# Redesigning a nanobody against a PIN domain

Our target was a PIN domain-containing protein from Actinomycetes, possibly just one domain of it.

Target sequence: MGVTWLLDTHVLLWLLSDPGRLPETWRTRLADPGSTLVVSAASALEVATKERLGKLRVPGLVAGWDAHLRSAGMDPLSITSRHATVAGTLDWEHRDPFDRLLVAQAQCEAHTLLTVDRTILAYSDVATATW

Starting nanobody: QVQLQESGGGLVQAGGSLRLSCAASGRPRLLYAMGWFRQAPGKEREFVAAIRVISGSTKYVDSVKGRFTISRDNSKNTVYLEMNSLKPEDTAVYYCGAMRPSSSFSTSPSAYNYWGQGTQVTVSS

Structure prediction before any mutation:
């Protein structure tokens, strides 16, 4: 059966630019034709913002964002008003808006969020996978 | 699985030019690099040129530097090899290779996971 993965921002960046950070088992699983890879607009905003602020260097990725996703066969996920209102009202003390949006989208779309972020993994009200 | 399809090979006189294309298909298409390799009869498959998918960084074997150019269309998973000033020693079957997400940008054929069927390039004197 196919599995739909919503990628957190760091997992996306590693998969595209620094895949040695992922275990070989996960690189194989994510490449499997049964996998659907979903990338949130929240990640696009996070990456673009951090690069502008000098907190992240990913040459060529922001300028060609949609083309890179399309080229990799990844599905972009827009942020809707429902995603935003759920994110804003999560019963969760974590304040990072990008993480809150990803969690809200995973809940709303019934996707499994692939992440290694311990703060997200500790939040019990979202389906996650990790290594 | 990722599938690769080459095109653009043929017969050309020495000094001539050819443009090879390689289109990748499949979903997902998680590729770190794409490249061109060539194999003459009785010889091992040799590296020609490669390009990193995201960064666009390139590598070339010394014998083709200044004559061949690898490029990639970001909107398609397609890589091109512009071959100029062709010599008879460039005659070979040219193969497109693609590398799954990897820790290094290798020029070794063993680092490439997907291969096309090859396209013949013949340079006559």
């Amino acid at each position: 059966m196919g599995v739909t993965w919503l990628l957190d921002t760091h997992v996306l960046l590693w998969l595209l630019s620094d895949p040695g950070r992922l275990p070989e088992t996960w690189r194989t699983r994510l490449a499997d034709p049964g996998s659907t890879l979903v990338v949130s607009a929240a990640s696009a905003l996070e990456v673009a913002t951090k690069e502008r602020l000098g907190k992240l260097r990913v040459p060529g990725l922001v300028a060609g964002w949609d083309a890179h996703l399309r080229s990799a066969g990844m599905d972009p996920l827009s942020i809707t008003s429902r995603h935003a209102t759920v994110a804003g009202t999560l019963d969760w003390e974590h304040r990072d808006p990008f993480d809150r949006l990803l969690v809200a989208q995973a809940q709303c779309e019934a996707h499994t969020l692939l992440t290694v972020d311990r703060t997200i993994l500790a939040y019990s009200d979202v389906a996650t996978a990790t290594w | 699985q990722v599938q690769l399809q080459e095109s653009g090979g043929g017969l050309v006189q020495a000094g001539g030019s050819l443009r090879l294309s390689c289109a990748a298909s499949g979903r997902p298409r998680l590729l770190y690099a794409m490249g061109w390799f060539r194999q003459a009869p009785g010889k091992e498959r040799e590296f020609v040129a490669a390009i990193r998918v995201i960064s666009g960084s390139t590598k070339y074997v010394d014998s083709v530097k200044g004559r061949f150019t690898i490029s990639r269309d970001n909107s398609k998973n397609t890589v091109y090899l512009e071959m100029n000033s062709l010599k008879p020693e460039d005659t070979a079957v040219y193969y497109c290779g693609a590398m799954r997400p990897s820790s290094s940008f290798s020029t070794s054929p063993s680092a490439y996971n997907y291969w096309g069927q090859g396209t013949q390039v013949t340079v006559s004197s």

The site was largely helical, with target L15, L16 and P19 in one stretch and H68, S71 and A72 in another. Numbering ran sequentially along each chain, without an antibody scheme. All structures and outcomes were computed, and none was tested experimentally. Each mutant was made from, and compared with, the best design so far, which we'll call the template.

## I54V

We began in CDR2, where binder I54 rested against target L16 and H68. I54V was predicted to be on par with the template, which stayed. Valine kept only the L16 contact, so the extra carbon seemed dispensable.

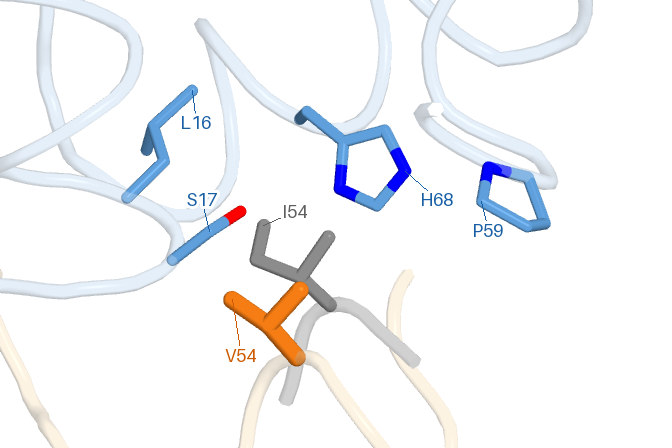
I54V near target L16 and H68, with the old side chain gray, the new one orange and target residues blue. Each close-up shows one of several predicted models, with close polar atoms joined by dashes; the description keeps to bonds found in a majority of the models.

## R29W/R52Q/P101I

Binder R29 hydrogen-bonded to the target backbone at R70, S71 and A72, R52 grazed target L16 and S17, and P101 met target L15, P19 and R27. The mutant was expected to bind far less avidly. It found no reliable pose, leaving the cause unresolved.

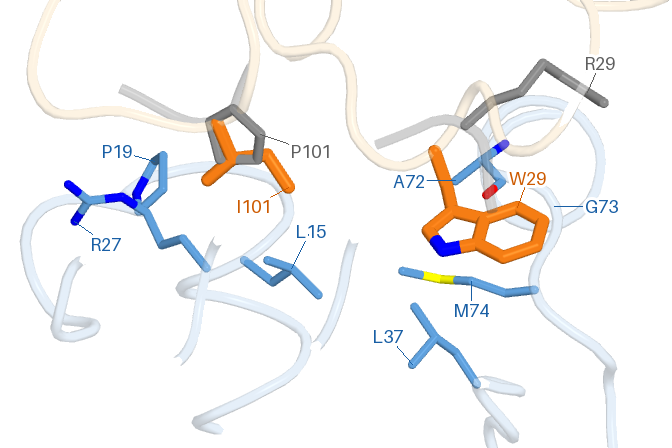
R29W and P101I laid onto the earlier pose, near target L15, P19 and A72.

## R29Q/L30Y/R52T

Alongside binder R29 and R52, this mutant changed L30, which nestled among target L15, L30, A31 and L37. The predicted consequence was greatly weakened binding, with no dependable placement. Tyrosine may have been too bulky for that hydrophobic patch, though it was not tried alone.

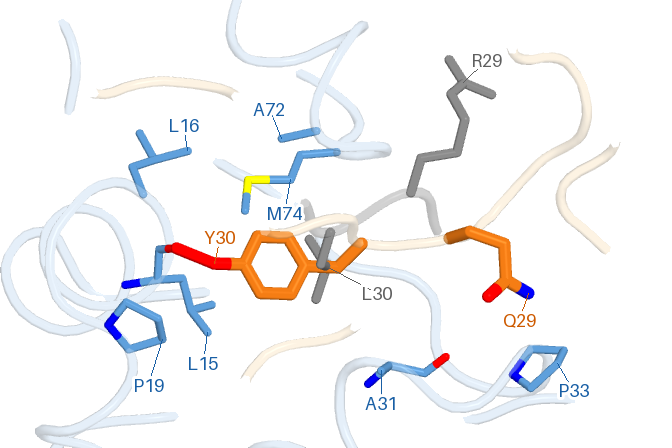
L30Y and R29Q near target L15, A31 and A72.

## S55G

Binder S55, in CDR2, only brushed target P59. With S55G, the target was predicted to find the nanobody a tighter partner, and this became the template. G55 made a backbone-to-backbone hydrogen bond with P59, and binder framework residue N74 gained contact with target A67 and H68. Glycine permits backbone angles that serine disfavors, which perhaps let the loop settle closer.

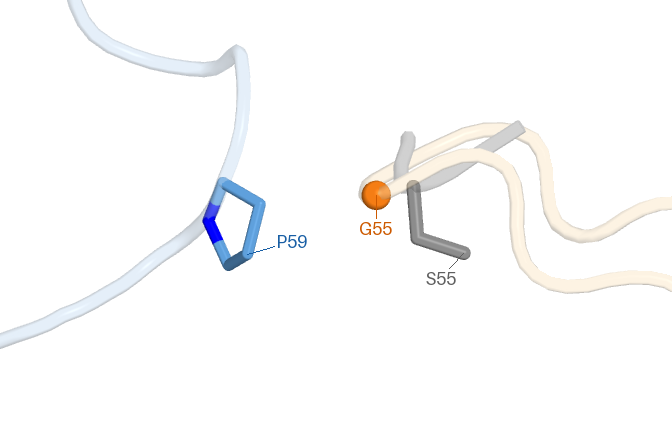
S55G beside target P59.

## P28L/R29K/G55S

In the new template, binder P28 skimmed target R70 through G73, R29 leaned on target P33 and bonded to the S71 backbone, and G55 held target P59. Predicted affinity decreased. K29 turned toward the backbone of target L30, D32 and S35, and binder R52 gained a bond to target S17, but the P59 bond and binder N74's contacts disappeared. Undoing the glycine plausibly contributed.

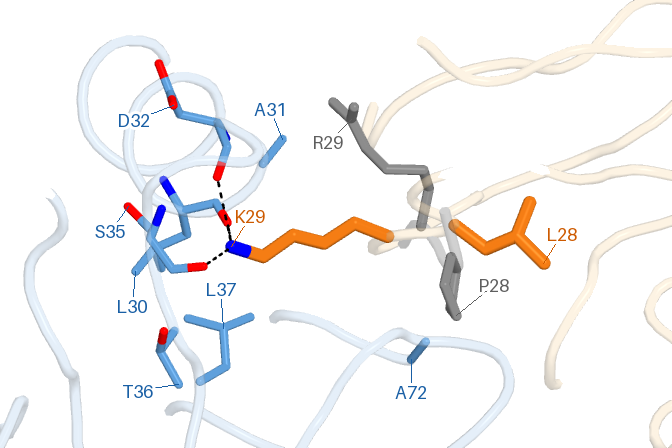
R29K and P28L near target L30, D32, S35 and A72.

## P101W

Binder P101, in CDR3, lay against target L15 and P19. P101W appeared to leave modelled affinity much lower, and no convincing complex formed. This single substitution suggested that proline's compact ring, or its restraint on the backbone, mattered.

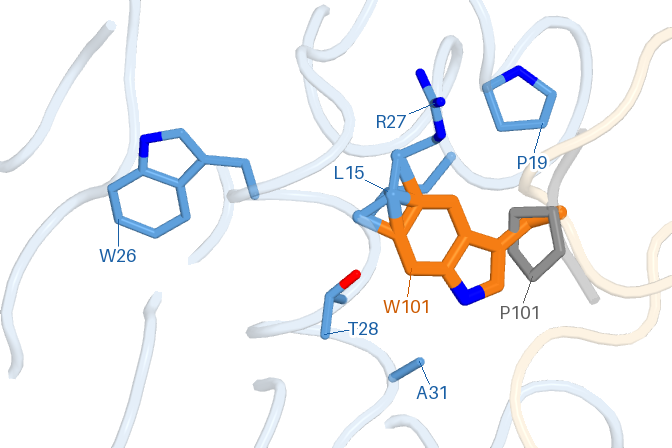
P101W near target L15, P19 and R27.

## P28Y/P101S/S103N

Here binder P101 changed along with two marginal contacts, P28 near target R70 through G73 and S103 near target G20. The mutant was predicted to be a far poorer binder, with no settled pose. If losing P101 was responsible, a small side chain was no remedy.

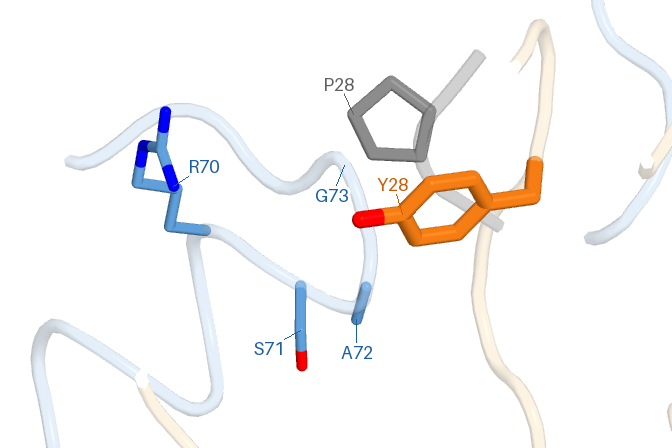
P28Y laid onto the earlier pose, near target R70, S71, A72 and G73.

## L30I/Y32H/I54L

Binder L30 now sat among target L15, L37, A72 and M74, Y32 covered target P19, and I54 met target L16 and H68. The mutant was expected to bind less avidly. H32 kept P19 and L54 added target S17, V58 and L61, while I30 lost L37. Isoleucine's earlier branching may have fitted poorly, but these substitutions were not separated.

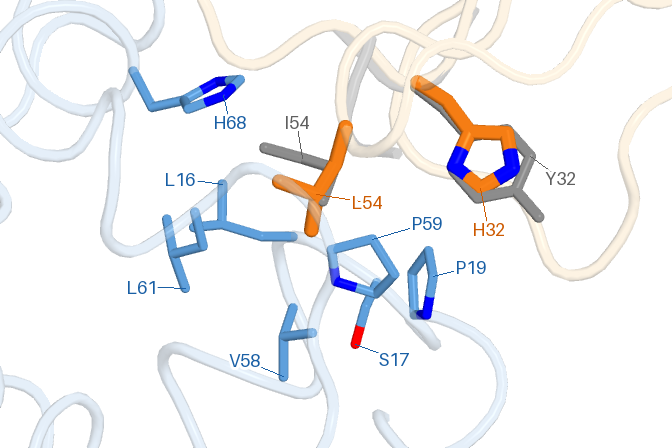
I54L and Y32H near target L16, P19, L61 and H68.

## L30I/S102G/S103N

Binder L30 occupied its hydrophobic patch, while S102 grazed target P19 and G20, and S103 grazed G20. The computed consequence was sharply weakened binding, without a trustworthy pose. Because I30 had docked in the previous mutant, the CDR3 substitutions may have added to the damage.

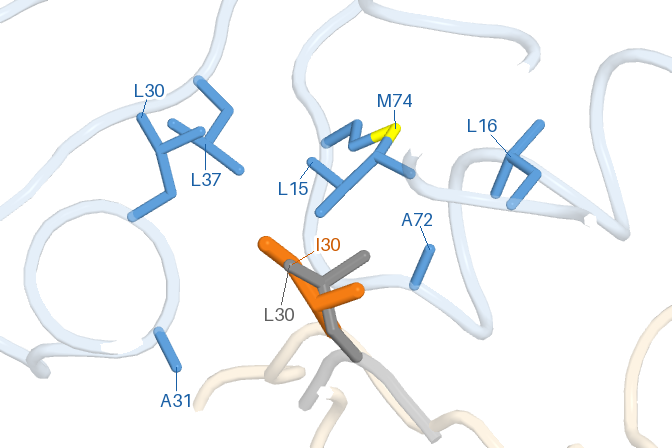
L30I among target L15, L37, A72 and M74.

## R100H

Binder R100, in CDR3, had no lasting target contact. With R100H, the target was predicted to find an essentially unchanged partner, so we kept the template. Histidine made no lasting contact either, and arginine's charge seemed unnecessary here.

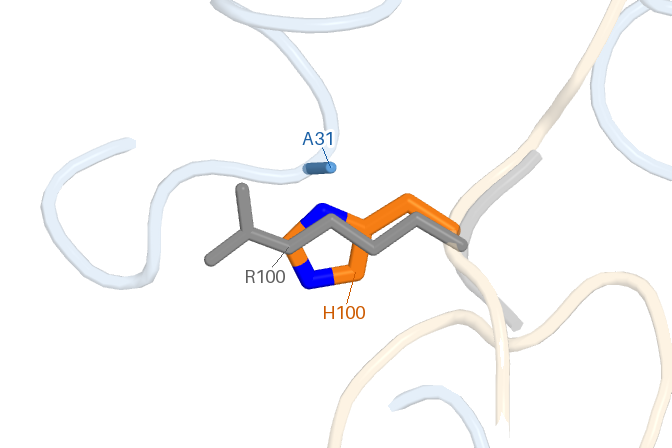
R100H with target A31.

## S102N

Binder S102 sat at the fringe of target P19 and G20. With S102N, affinity was expected to decrease. Asparagine made the same glancing contacts, so these did not explain the decline.

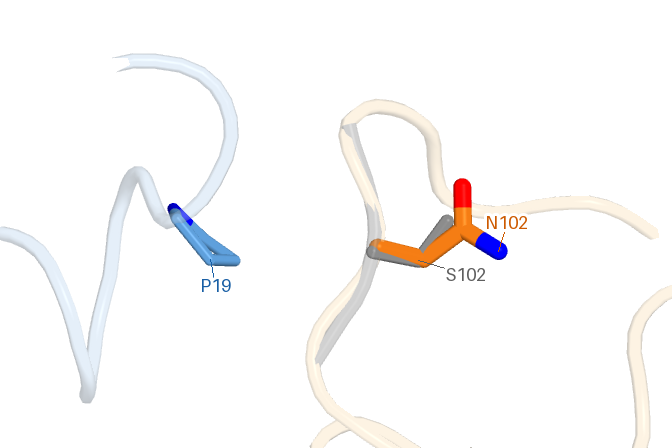
S102N near target P19.

## P28H/L30Y/P101V

This mutant replaced peripheral binder P28 and the two residues against target L15, binder L30 and P101. It seemed to leave computed affinity far lower, with no credible docking. Disturbing two hydrophobic anchors together was a plausible cause.

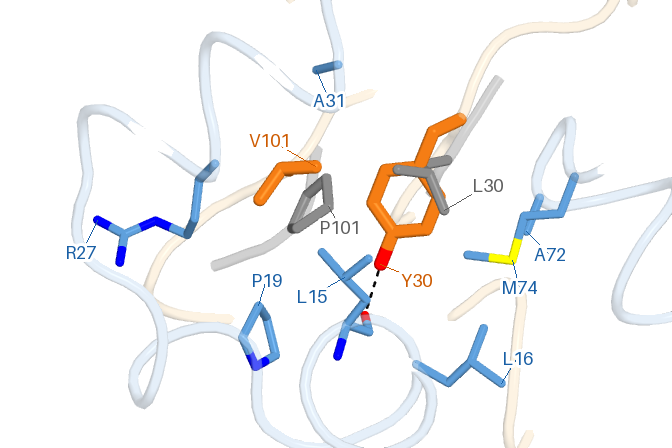
L30Y and P101V near target L15, P19 and A72.

## R27L/P28R/L30M

Within CDR1, binder R27 bonded to the backbone of target P33, P28 skimmed the stretch around target S71, and L30 filled its patch. The mutant was predicted to be a much poorer binder. L27 made no steady contact, although R28 reached target P33, S35 and G73. M30 kept target L15 and L37 and added A31, but lost A72 and M74. The new contacts apparently did not replace the old.

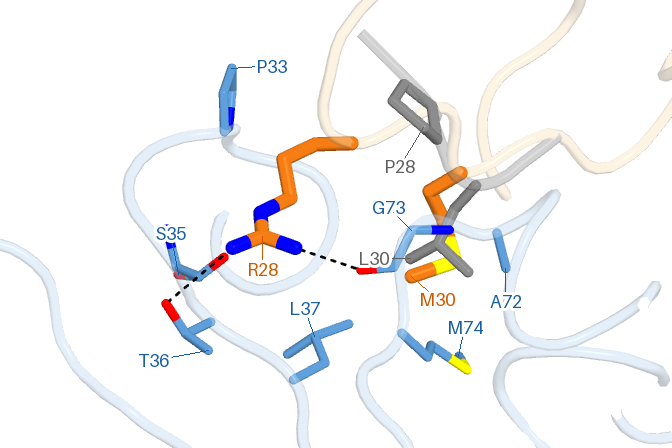
L30M and P28R near target P33, S35, L37 and G73.

## R29G/Y32F/I54L

Binder R29 touched target P33 and S71, Y32 met target P19, and I54 met target L16 and H68. This mutant was expected to bind less avidly. G29 still bonded to S71, F32 retained P19, and both L54 and binder R27 spread their contacts. However, position 29 lost P33, and binder N74 lost its packing against target A67 and H68. Those losses may have outweighed the gains.

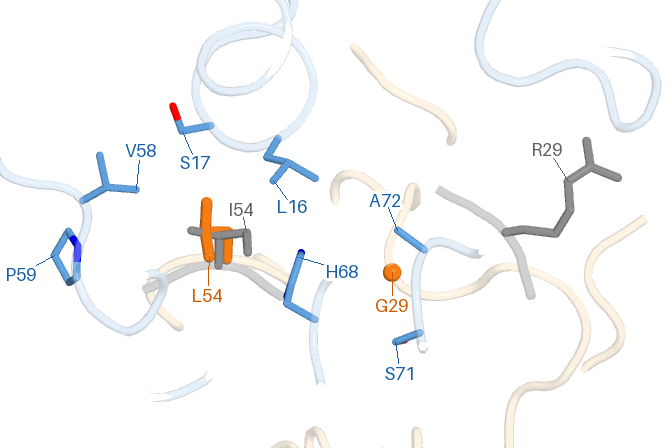
I54L and R29G near target L16, V58, H68 and S71.

## P101L

We returned to binder P101, against target L15 and P19. The predicted consequence of P101L was severely weakened binding, with no reliable pose. Hydrophobicity alone seemed insufficient, pointing again to proline's shape or rigidity.

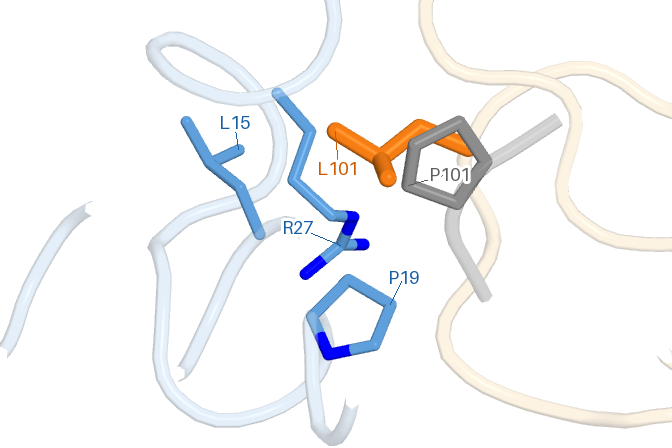
P101L near target L15, P19 and R27.

## R27G/L30V/S103I

Binder R27 bonded to target P33, L30 lay in the patch around target L15, and S103 brushed target G20. The target was predicted to find this mutant a far looser partner, and its placement was uncertain. Shortening two CDR1 side chains may have removed too much support.

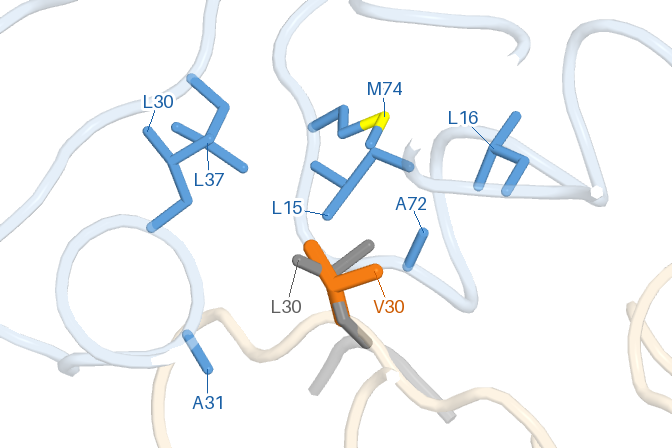
L30V among target L15, L37, A72 and M74.

## P28L/Y32N/S103H

Binder P28 and S103 made only light contacts, near target S71 and G20 respectively, while Y32 covered target P19. Modelled affinity decreased steeply, and no clear pose emerged. Asparagine lacks the ring that histidine and phenylalanine had offered P19, which was one possible explanation.

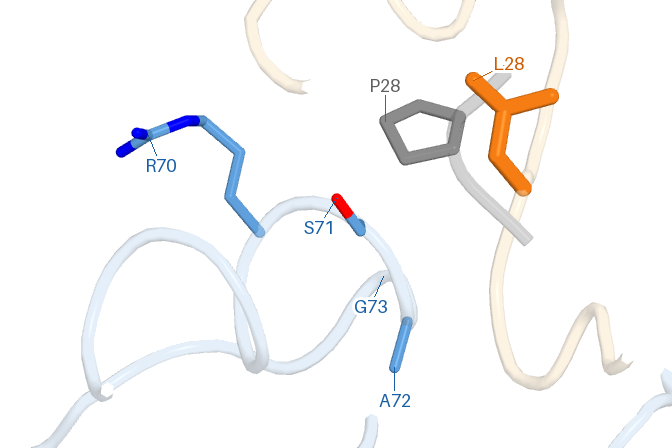
P28L near target R70, S71, A72 and G73.

## I54V/S57D/S102N

Binder I54 touched target L16 and H68, S57 had no stable contact, and S102 grazed target P19 and G20. These substitutions appeared to leave predicted affinity higher, and the mutant became the template. V54 kept both partners and added target L61, while binder R52 gained a hydrogen bond to the backbone of target S17. D57 made no steady contact, and N102 stayed peripheral.

Alone, I54V had been neutral on the starting design and S102N unfavorable on the S55G template. Perhaps D57 helped position CDR2, or the substitutions cooperated, but S57D was never isolated.

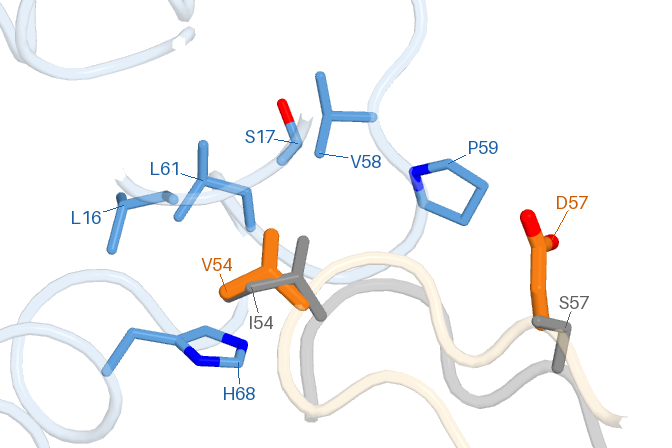
I54V and S57D near target L16, S17, L61 and H68.

## What the predictions favored

The best design carried I54V/S55G/S57D/S102N. It was predicted to bind far better than the start, with moderate confidence in its interface.

Final sequence: QVQLQESGGGLVQAGGSLRLSCAASGRPRLLYAMGWFRQAPGKEREFVAAIRVVGGDTKYVDSVKGRFTISRDNSKNTVYLEMNSLKPEDTAVYYCGAMRPNSSFSTSPSAYNYWGQGTQVTVSS

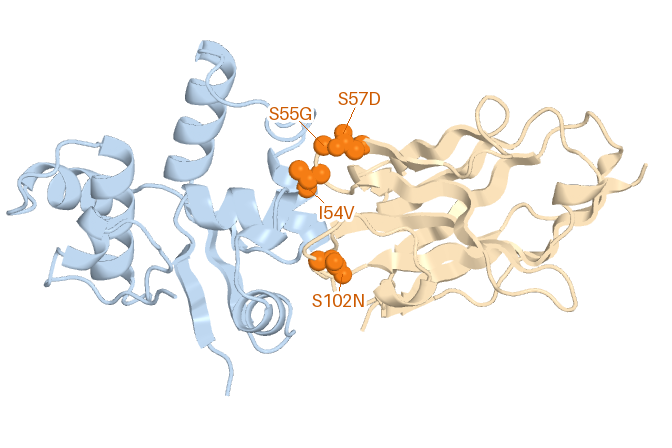
The whole final complex, with the target pale blue, the binder pale orange and side chains differing from the start as orange spheres.

The predictions favored compact hydrophobic contacts supported by hydrogen bonds, largely to the target's backbone. Binder P101, which finally rested on target P19 and A31, had the clearest evidence, since both single replacements failed to dock convincingly. Leucine at binder position 30 suited target L15, and tyrosine at 32 suited target P19, though both were changed only in combinations.

In CDR2, the models favored valine or isoleucine at 54, against target L16 and H68, and glycine at 55, although its bond to target P59 was not among the final design's main contacts. Polar support came from binder R27 to target P33, R29 to target S71, R52 to target S17, and N74 to target H68 and S71.

The predictions argued against replacing binder P101, changing L30 or making several CDR1 substitutions at once. They also gave no reason to chase contacts for their own sake, since leucine at 54 reached more of the target, yet both mutants carrying it were expected to bind more weakly.